The target is the host attachment protein from Massilia: MREKRMQTTWVIAADSSRARIFELEQDTSHLLEIEDMVNPEGRQTEREIEANQQHDVEMFSKQLGHYIDKACVEHRFDALTVIAPPKFLGLIRENLSDQSRRAVQEEIPKDIAWFEGHQIEEYLKARPH

The starting binder is a nanobody, numbered sequentially along its chain: QVQLVESGGGLVQTGDSLRLSCAASGRTSSINAMGWFRQAPGKERELVAAIDWSDGDKYYADFAKGRFTISRDNAKNMLYLRMSSLKPEDTAVYYCAARAELPDSYTGIILQYWGQGTQVTVSS

This is the structural model for those sequences.
């Protein structure tokens, strides 16, 4: 009997207003979207920005971190790829548990969470390693 | 604030080509990405193509690959979409969009700005 190690990789594509979570199908590199989290406060126009908007984005990053940490404890993934603009990427990292942080295999400092899932998939396939 | 003004839409025939333009003004130094969306009547707005402003990487929806070309002129803050082999299914309002990082944001807030749109109608 041939044994093949199964590794479940999640890809997180996020920015201050939206976080998309995908499961990467290892054989095909196809992304299956499993969550689409929206931060309504992060969608405000420049004119509507208040002193608390930074706090709202911090809370959103904590919400995302909590979701990931819970999924980690529940063994829903073995590895993470995280895609976000540089400042938000750092905020995500700060809000992960040590266990979740150890699962991060790659961080990609790009603003692509606004793309369709297929476009994120094509981006990942086309990158050099 | 970033302001976006589209131009170049119109009525064309199946198989024709058309070039859309988008002029960006205001606080353009913080632009991270720009792109084109379209919305046909009764349908949701969908991404057509995008350019990452830092490295010029381009992204296309499946329906646009091979027919549409996104490009930019950095010096003029212009975004373009050249559409060829147009089909009636391409009939929509086309919107320019820009994504810009709010200056002085320590959390990396990204704002998305929209133009007013330009109508493209492709007759059979």

All structures and binding effects described here are computed rather than measured.

Can you assess whether Ala50Val, Asp104Phe and Ser105Asp together make this nanobody a better or a worse binder?

Result: Neither; predicted binding stays comparable. In the binder's CDR2 loop, Val50 rests against target Trp114 and Phe115, as alanine does. In CDR3, Phe104 finds no lasting partner, while Asp105 keeps serine's hydrogen bonds to target Gln54 and Lys87. Elsewhere, binder Gln112 gains contact with target Trp114, but binder Glu101 and Thr107 lose polar interactions, so the effects may cancel. The starting design remains the parent, the best design so far.

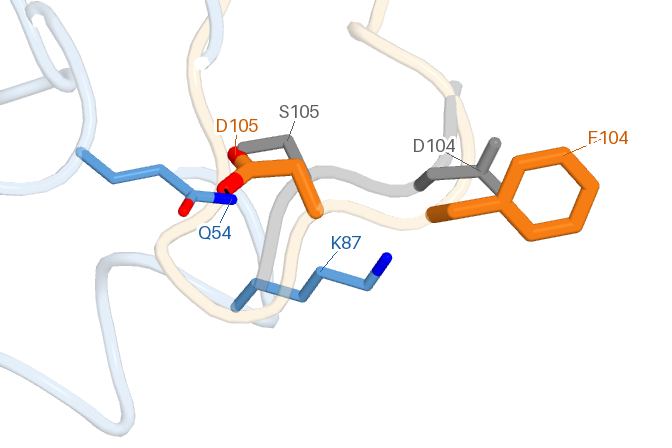
Ser105Asp and Asp104Phe are shown with target Gln54 and Lys87, with old side chains gray, new ones orange and target residues blue. Dashes in these pictures mark polar contacts in a single prediction; a bond that most other predictions lack is treated as absent in the text.

Hypothetically, would Ala33Met make the parent worse at binding the target or better?

Result: Better, by prediction. In CDR1, alanine touches only target Trp114, whereas methionine also reaches Asp111 and Phe115. Its long, flexible, nonpolar side chain probably fills space beside the aromatic rings that a methyl group leaves empty. This variant becomes the parent.

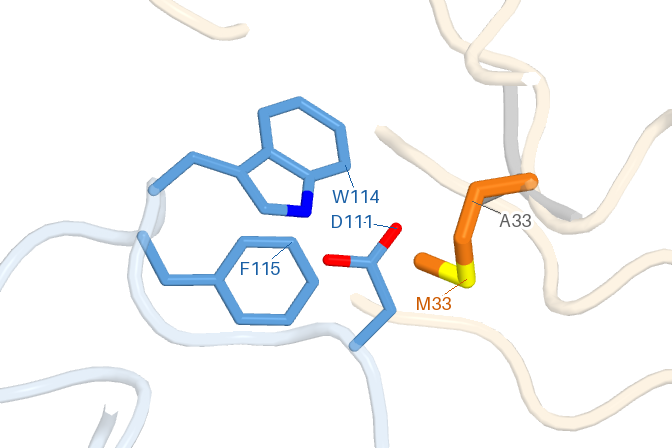
Ala33Met is shown with target Asp111, Trp114 and Phe115.

Is the variant with Tyr59His and Ser105Asp likely to gain or lose affinity for the target?

Result: Likely neither; affinity is predicted to hold. In CDR2, His59 keeps tyrosine's contacts with target Phe115 and Tyr123 but not Ile112, suggesting that a smaller ring can serve here. Binder Asp105 again preserves hydrogen bonds to target Gln54 and Lys87, while binder Glu101 loses its salt bridge and Thr107 a hydrogen bond. Neither replacement is kept.

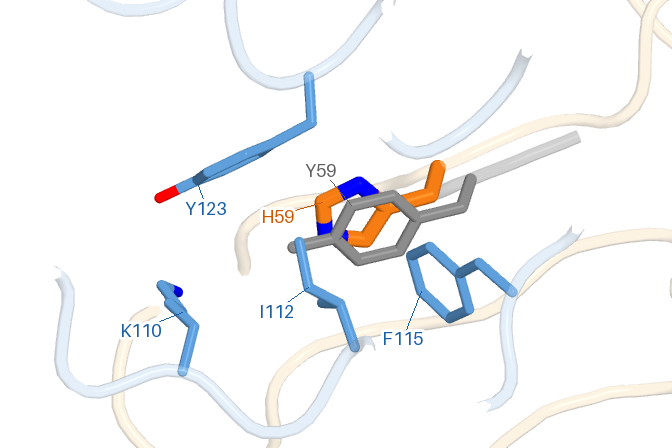
Tyr59His is shown with target Lys110, Ile112, Phe115 and Tyr123.

Would swapping the parent for the variant with Pro103Asp and Gln112Met improve binding?

Result: Yes, a predicted improvement. Both positions lie in CDR3. Met112 settles against target Trp114, where glutamine has no stable contact. Pro103 only grazes target Glu46, and Asp103 has no steady partner. Binder Gly108 gains a backbone hydrogen bond to target Ser16, while binder Arg27 and Ser105 lose polar contacts. Added nonpolar cover on the tryptophan is a plausible cause, but removing proline may also reshape the loop, so neither replacement earns the credit alone. Both carry forward.

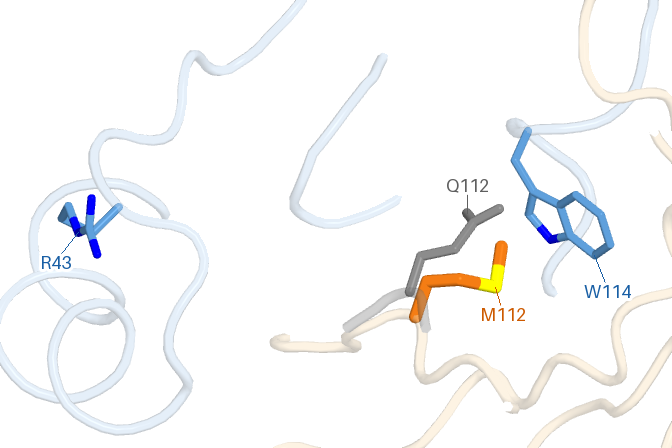
Gln112Met is shown with target Arg43 and Trp114.

Does Ile110Val turn the parent into a better or a worse binder?

Result: Neither; it is modelled as comparable. At this CDR3 position, both residues form a backbone hydrogen bond to target Ser16 and lie against Pro85, so isoleucine's extra carbon seems dispensable. Binder Asn32 gains contact with target Asp111, while binder Glu101 lets go of target Lys87. The parent stays.

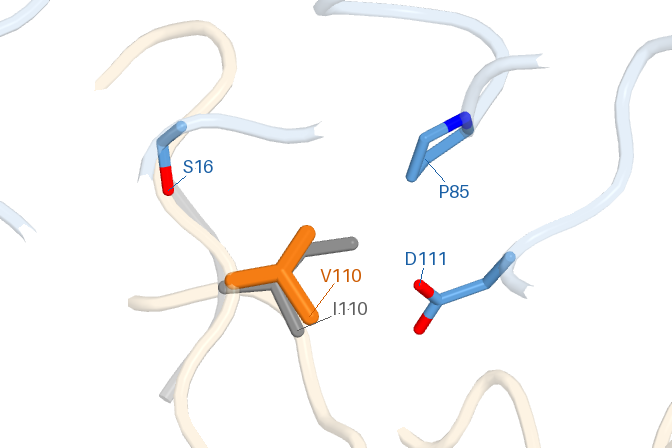
Ile110Val is shown with target Ser16, Pro85 and Asp111.

Would Ile110Thr make the parent worse at binding or better?

Result: Neither better nor worse, by prediction. Threonine is branched like valine but carries a hydroxyl, and it too retains the contacts with target Ser16 and Pro85. Shape and backbone placement may matter more here than hydrophobicity. Binder Glu101 again loses its salt bridge to target Lys87 without evident net cost. Isoleucine is retained.

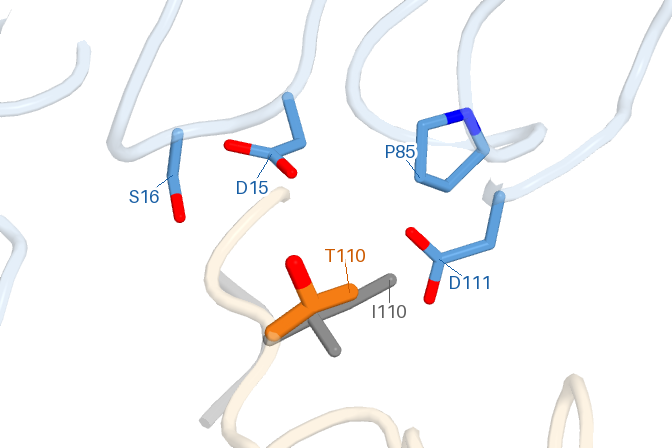
Ile110Thr is shown with target Asp15, Ser16, Pro85 and Asp111.

Is the Asp52Ile variant likely to gain or lose affinity?

Result: It is predicted to lose a great deal. Asp52, in CDR2, forms a salt bridge with target Lys110. Isoleucine still touches that lysine but cannot balance its positive charge. With no other contact changing, the missing charge pair is the likely cause. The parent is unchanged.

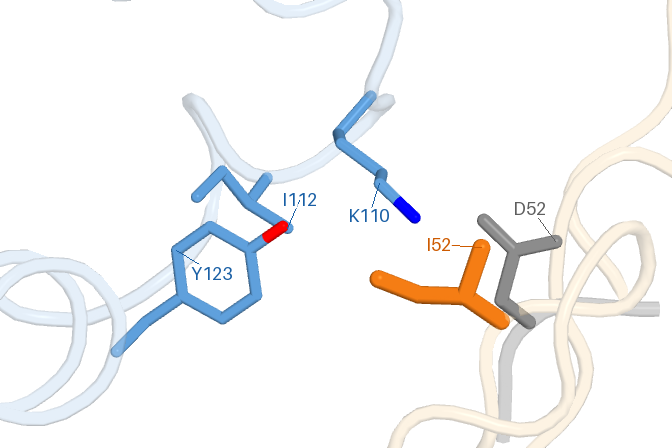
Asp52Ile is shown with target Lys110, Ile112 and Tyr123.

Would exchanging the parent for the variant with Met33Lys, Tyr106Thr and Ile109Asn improve binding?

Result: No, a large predicted setback. Binder Lys33 still meets target Trp114 and Phe115 and adds Asp111, but brings a charge to an aromatic surface. In CDR3, Thr106 gives up tyrosine's contact with target Gln54, and Asn109 trades contact with target Gln53 for a hydrogen bond to Ser16. Partly burying the lysine may be costly, though this variant cannot separate the three effects. None is kept.

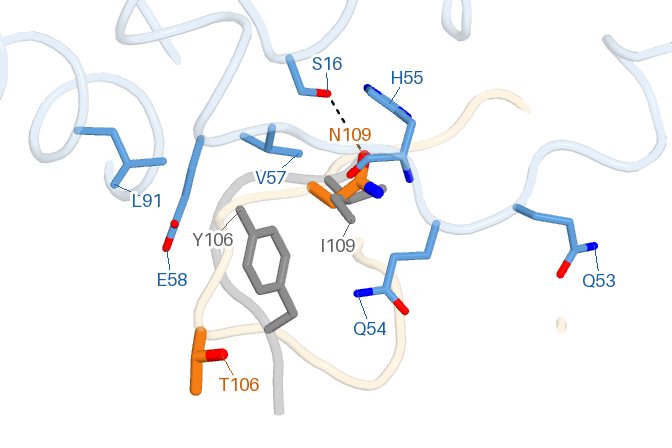
Ile109Asn and Tyr106Thr are shown with target residues including Ser16, Gln53, Gln54 and Val57.

Can you judge whether Asn32Leu with Thr107Ala gives a better or a worse binder?

Result: Neither; computed binding stays comparable. In CDR1, Leu32 leans on target Asp111, which asparagine only brushes. In CDR3, Thr107 makes just glancing contact in this parent, and the same is true of alanine. Neither original side chain appears to bear much of the load. The parent stands.

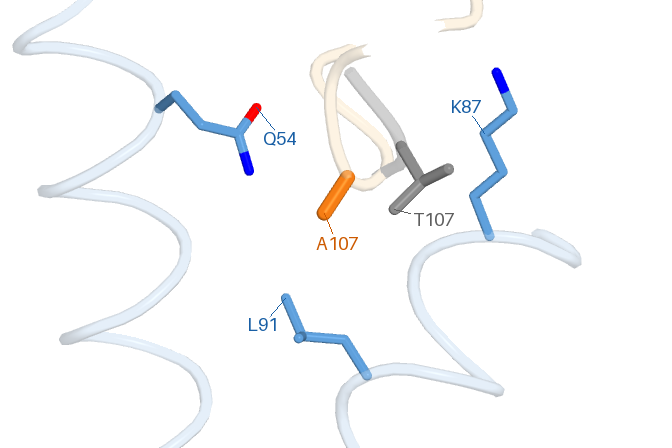
Thr107Ala is shown with target Gln54, Lys87 and Leu91.

Hypothetically, would Arg99Phe weaken binding or strengthen it?

Result: It weakens predicted binding sharply. Arg99, in CDR3, forms salt bridges with target Asp15 and Asp111 and lies against Trp114. Phenylalanine might suit the tryptophan, but it offers the carboxylates neither charge nor hydrogen bonds. The variant cannot be placed reliably on the target, so this explanation is inferred from the parent's contacts alone. Arginine stays.

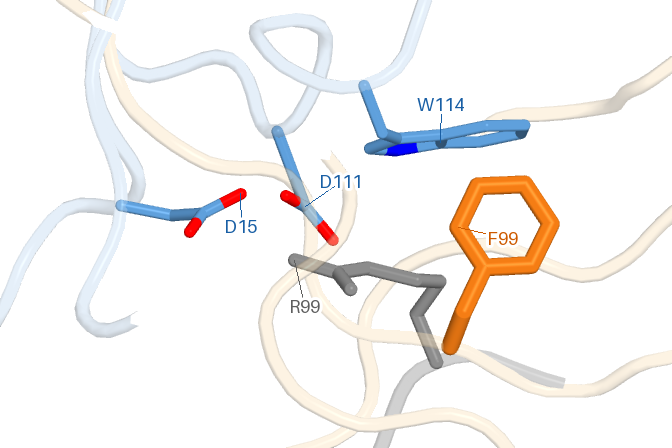
Arg99Phe, laid onto the parent's pose, is shown with target Asp15, Asp111 and Trp114.

Is the variant with Tyr59Asp, Leu102Thr and Ile110Phe likely to gain or lose affinity?

Result: A large loss is predicted. Binder Asp59 touches target Tyr123 but loses tyrosine's contacts with Ile112 and Phe115. In CDR3, Thr102 gives up leucine's contact with target Glu50. Binder Phe110 reaches target Pro85 and Asp111 but lacks the backbone hydrogen bond to Ser16. Removing the ring at binder position 59 or displacing the backbone at 110 could each contribute. All three replacements are dropped.

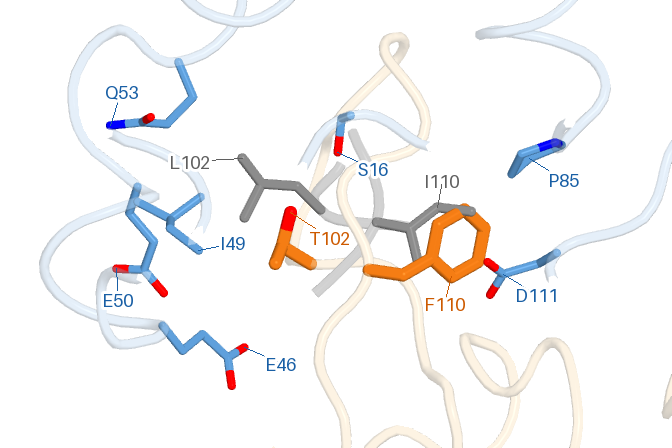
Ile110Phe and Leu102Thr are shown with target residues including Ser16, Ile49, Glu50 and Pro85.

Would moving from the parent to the Asp52Arg variant improve binding?

Result: No, a severe computed setback. The salt bridge to target Lys110 gives way to a close approach of positive charges. Binder Asp55 also loses its bridge to that lysine, and binder Leu47 parts from target Trp114, suggesting that repulsion unsettles the surrounding interface. Aspartate is retained.

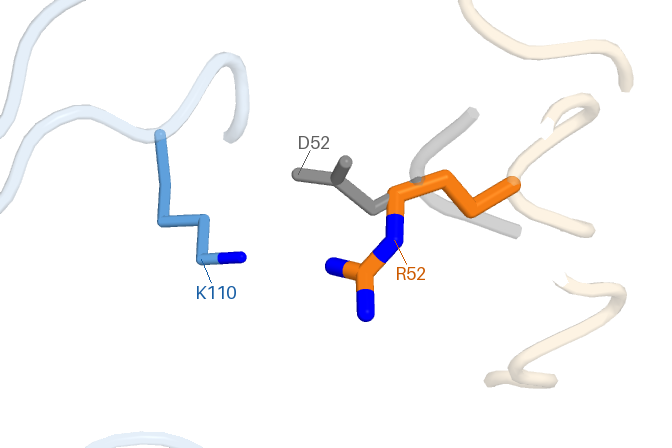
Asp52Arg is shown with target Lys110.

Do Asp52Leu, Tyr59Phe and Arg99Leu together make a better or a worse binder?

Result: A far worse binder, by prediction. All three new side chains find something to rest on, but binder positions 52 and 57 lose their salt bridges to target Lys110, and binder position 99 loses those to target Asp15 and Asp111. Binder Met33 and Leu47 also leave target Trp114. Nonpolar contact apparently cannot stand in for these charge pairs, consistent with the single replacements at 52 and 99. The effect of Tyr59Phe alone is unknown, and the parent stays.

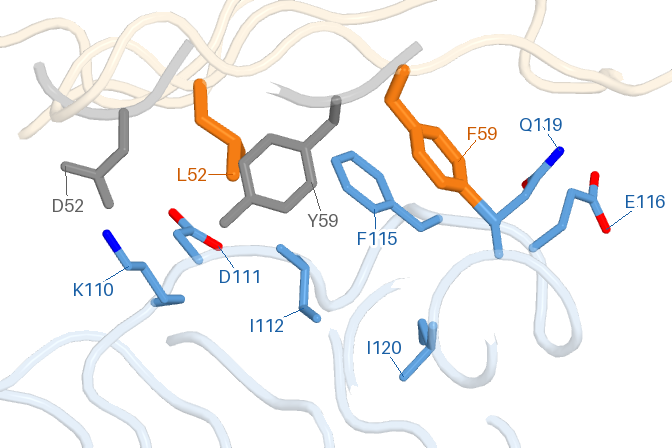
Tyr59Phe and Asp52Leu are shown with target residues including Lys110, Ile112, Phe115 and Gln119.

Would Tyr106Thr, Thr107Val and Ile109Gly make the parent worse at binding or better?

Result: Better, as modelled. Binder position 106 shifts from target Gln54 to Gln53, which binder Leu102 now also touches. Binder Val107 sits against target Lys87, which threonine only skims, while binder Gly109 largely gives up isoleucine's contacts with target Gln53 and Val57. These exchanges do not clearly explain the gain; a less bulky, more flexible CDR3 may simply settle better. Tyr106Thr also occurs in the much poorer variant containing Met33Lys, a reminder that a combination says little about any one member. All three replacements enter the parent.

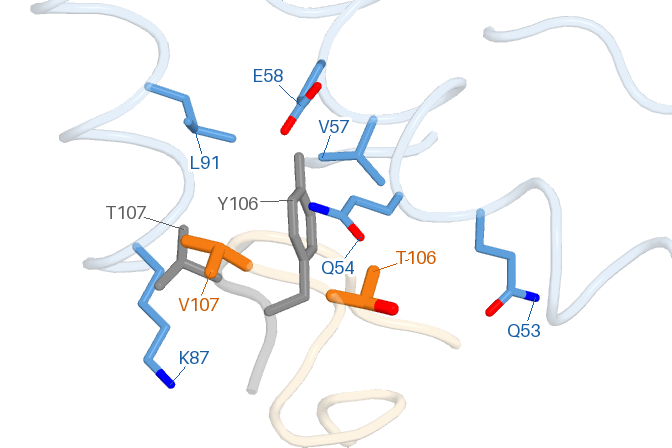
Tyr106Thr and Thr107Val are shown with target residues including Gln53, Gln54 and Lys87.

Is the Met33Tyr variant likely to gain or lose affinity?

Result: It is expected to lose affinity. Binder Tyr33 keeps methionine's contacts with target Trp114 and Phe115, touches Asp111 and forms a hydrogen bond to Lys110. However, binder Arg99, Glu101 and Thr106 lose close packing against target Asp111, Lys87 and Gln53, respectively. The rigid ring may nudge CDR3 aside, outweighing its local gains. Methionine stays.

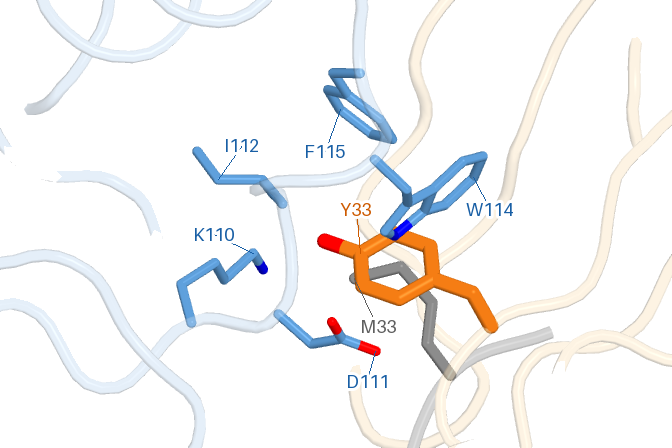
Met33Tyr is shown with target Lys110, Asp111, Ile112, Trp114 and Phe115.

The best design overall carries Ala33Met, Pro103Asp, Tyr106Thr, Thr107Val, Ile109Gly and Gln112Met. It is predicted to bind far better than the starting nanobody, with a confidently modelled interface.

Its sequence is: QVQLVESGGGLVQTGDSLRLSCAASGRTSSINMMGWFRQAPGKERELVAAIDWSDGDKYYADFAKGRFTISRDNAKNMLYLRMSSLKPEDTAVYYCAARAELDDSTVGGILMYWGQGTQVTVSS

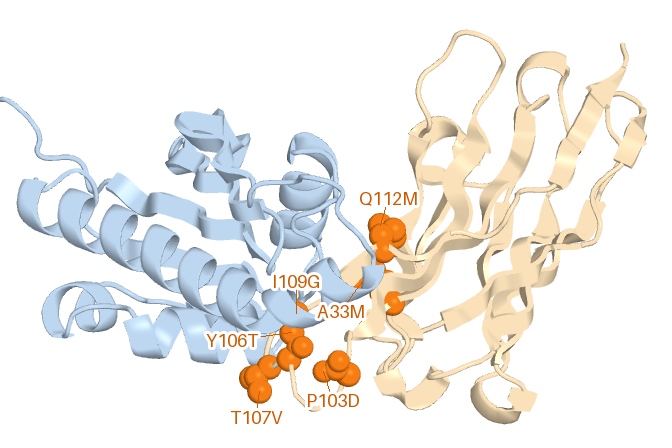
The whole final complex is shown with the target pale blue, the binder pale orange and side chains that differ from the start as orange spheres.

The predictions favor a binder that covers target Trp114 and Phe115 with nonpolar side chains and pairs the charges around them. Binder Met33, Phe37, Leu47, Ala50, Tyr59 and Met112 supply the cover, with methionine preferred to alanine or tyrosine at 33 and a ring probably useful at 59. Binder Asp52, supported by Asp55 and Asp57, supplies negative charge for target Lys110, while binder Arg99 supplies positive charge for target Asp15 and Asp111.

Elsewhere in the binder, the predictions accept isoleucine, valine or threonine at 110, each preserving the backbone hydrogen bond to target Ser16, and favor binder Thr106, Val107 and Gly109 as a set. The salt bridge from binder Glu101 appears expendable. They argue most clearly against a hydrophobic or positive residue at binder position 52 and a hydrophobic one at 99. On the weaker evidence of combined replacements, they also suggest avoiding lysine at 33, aspartate at 59 and phenylalanine at 110.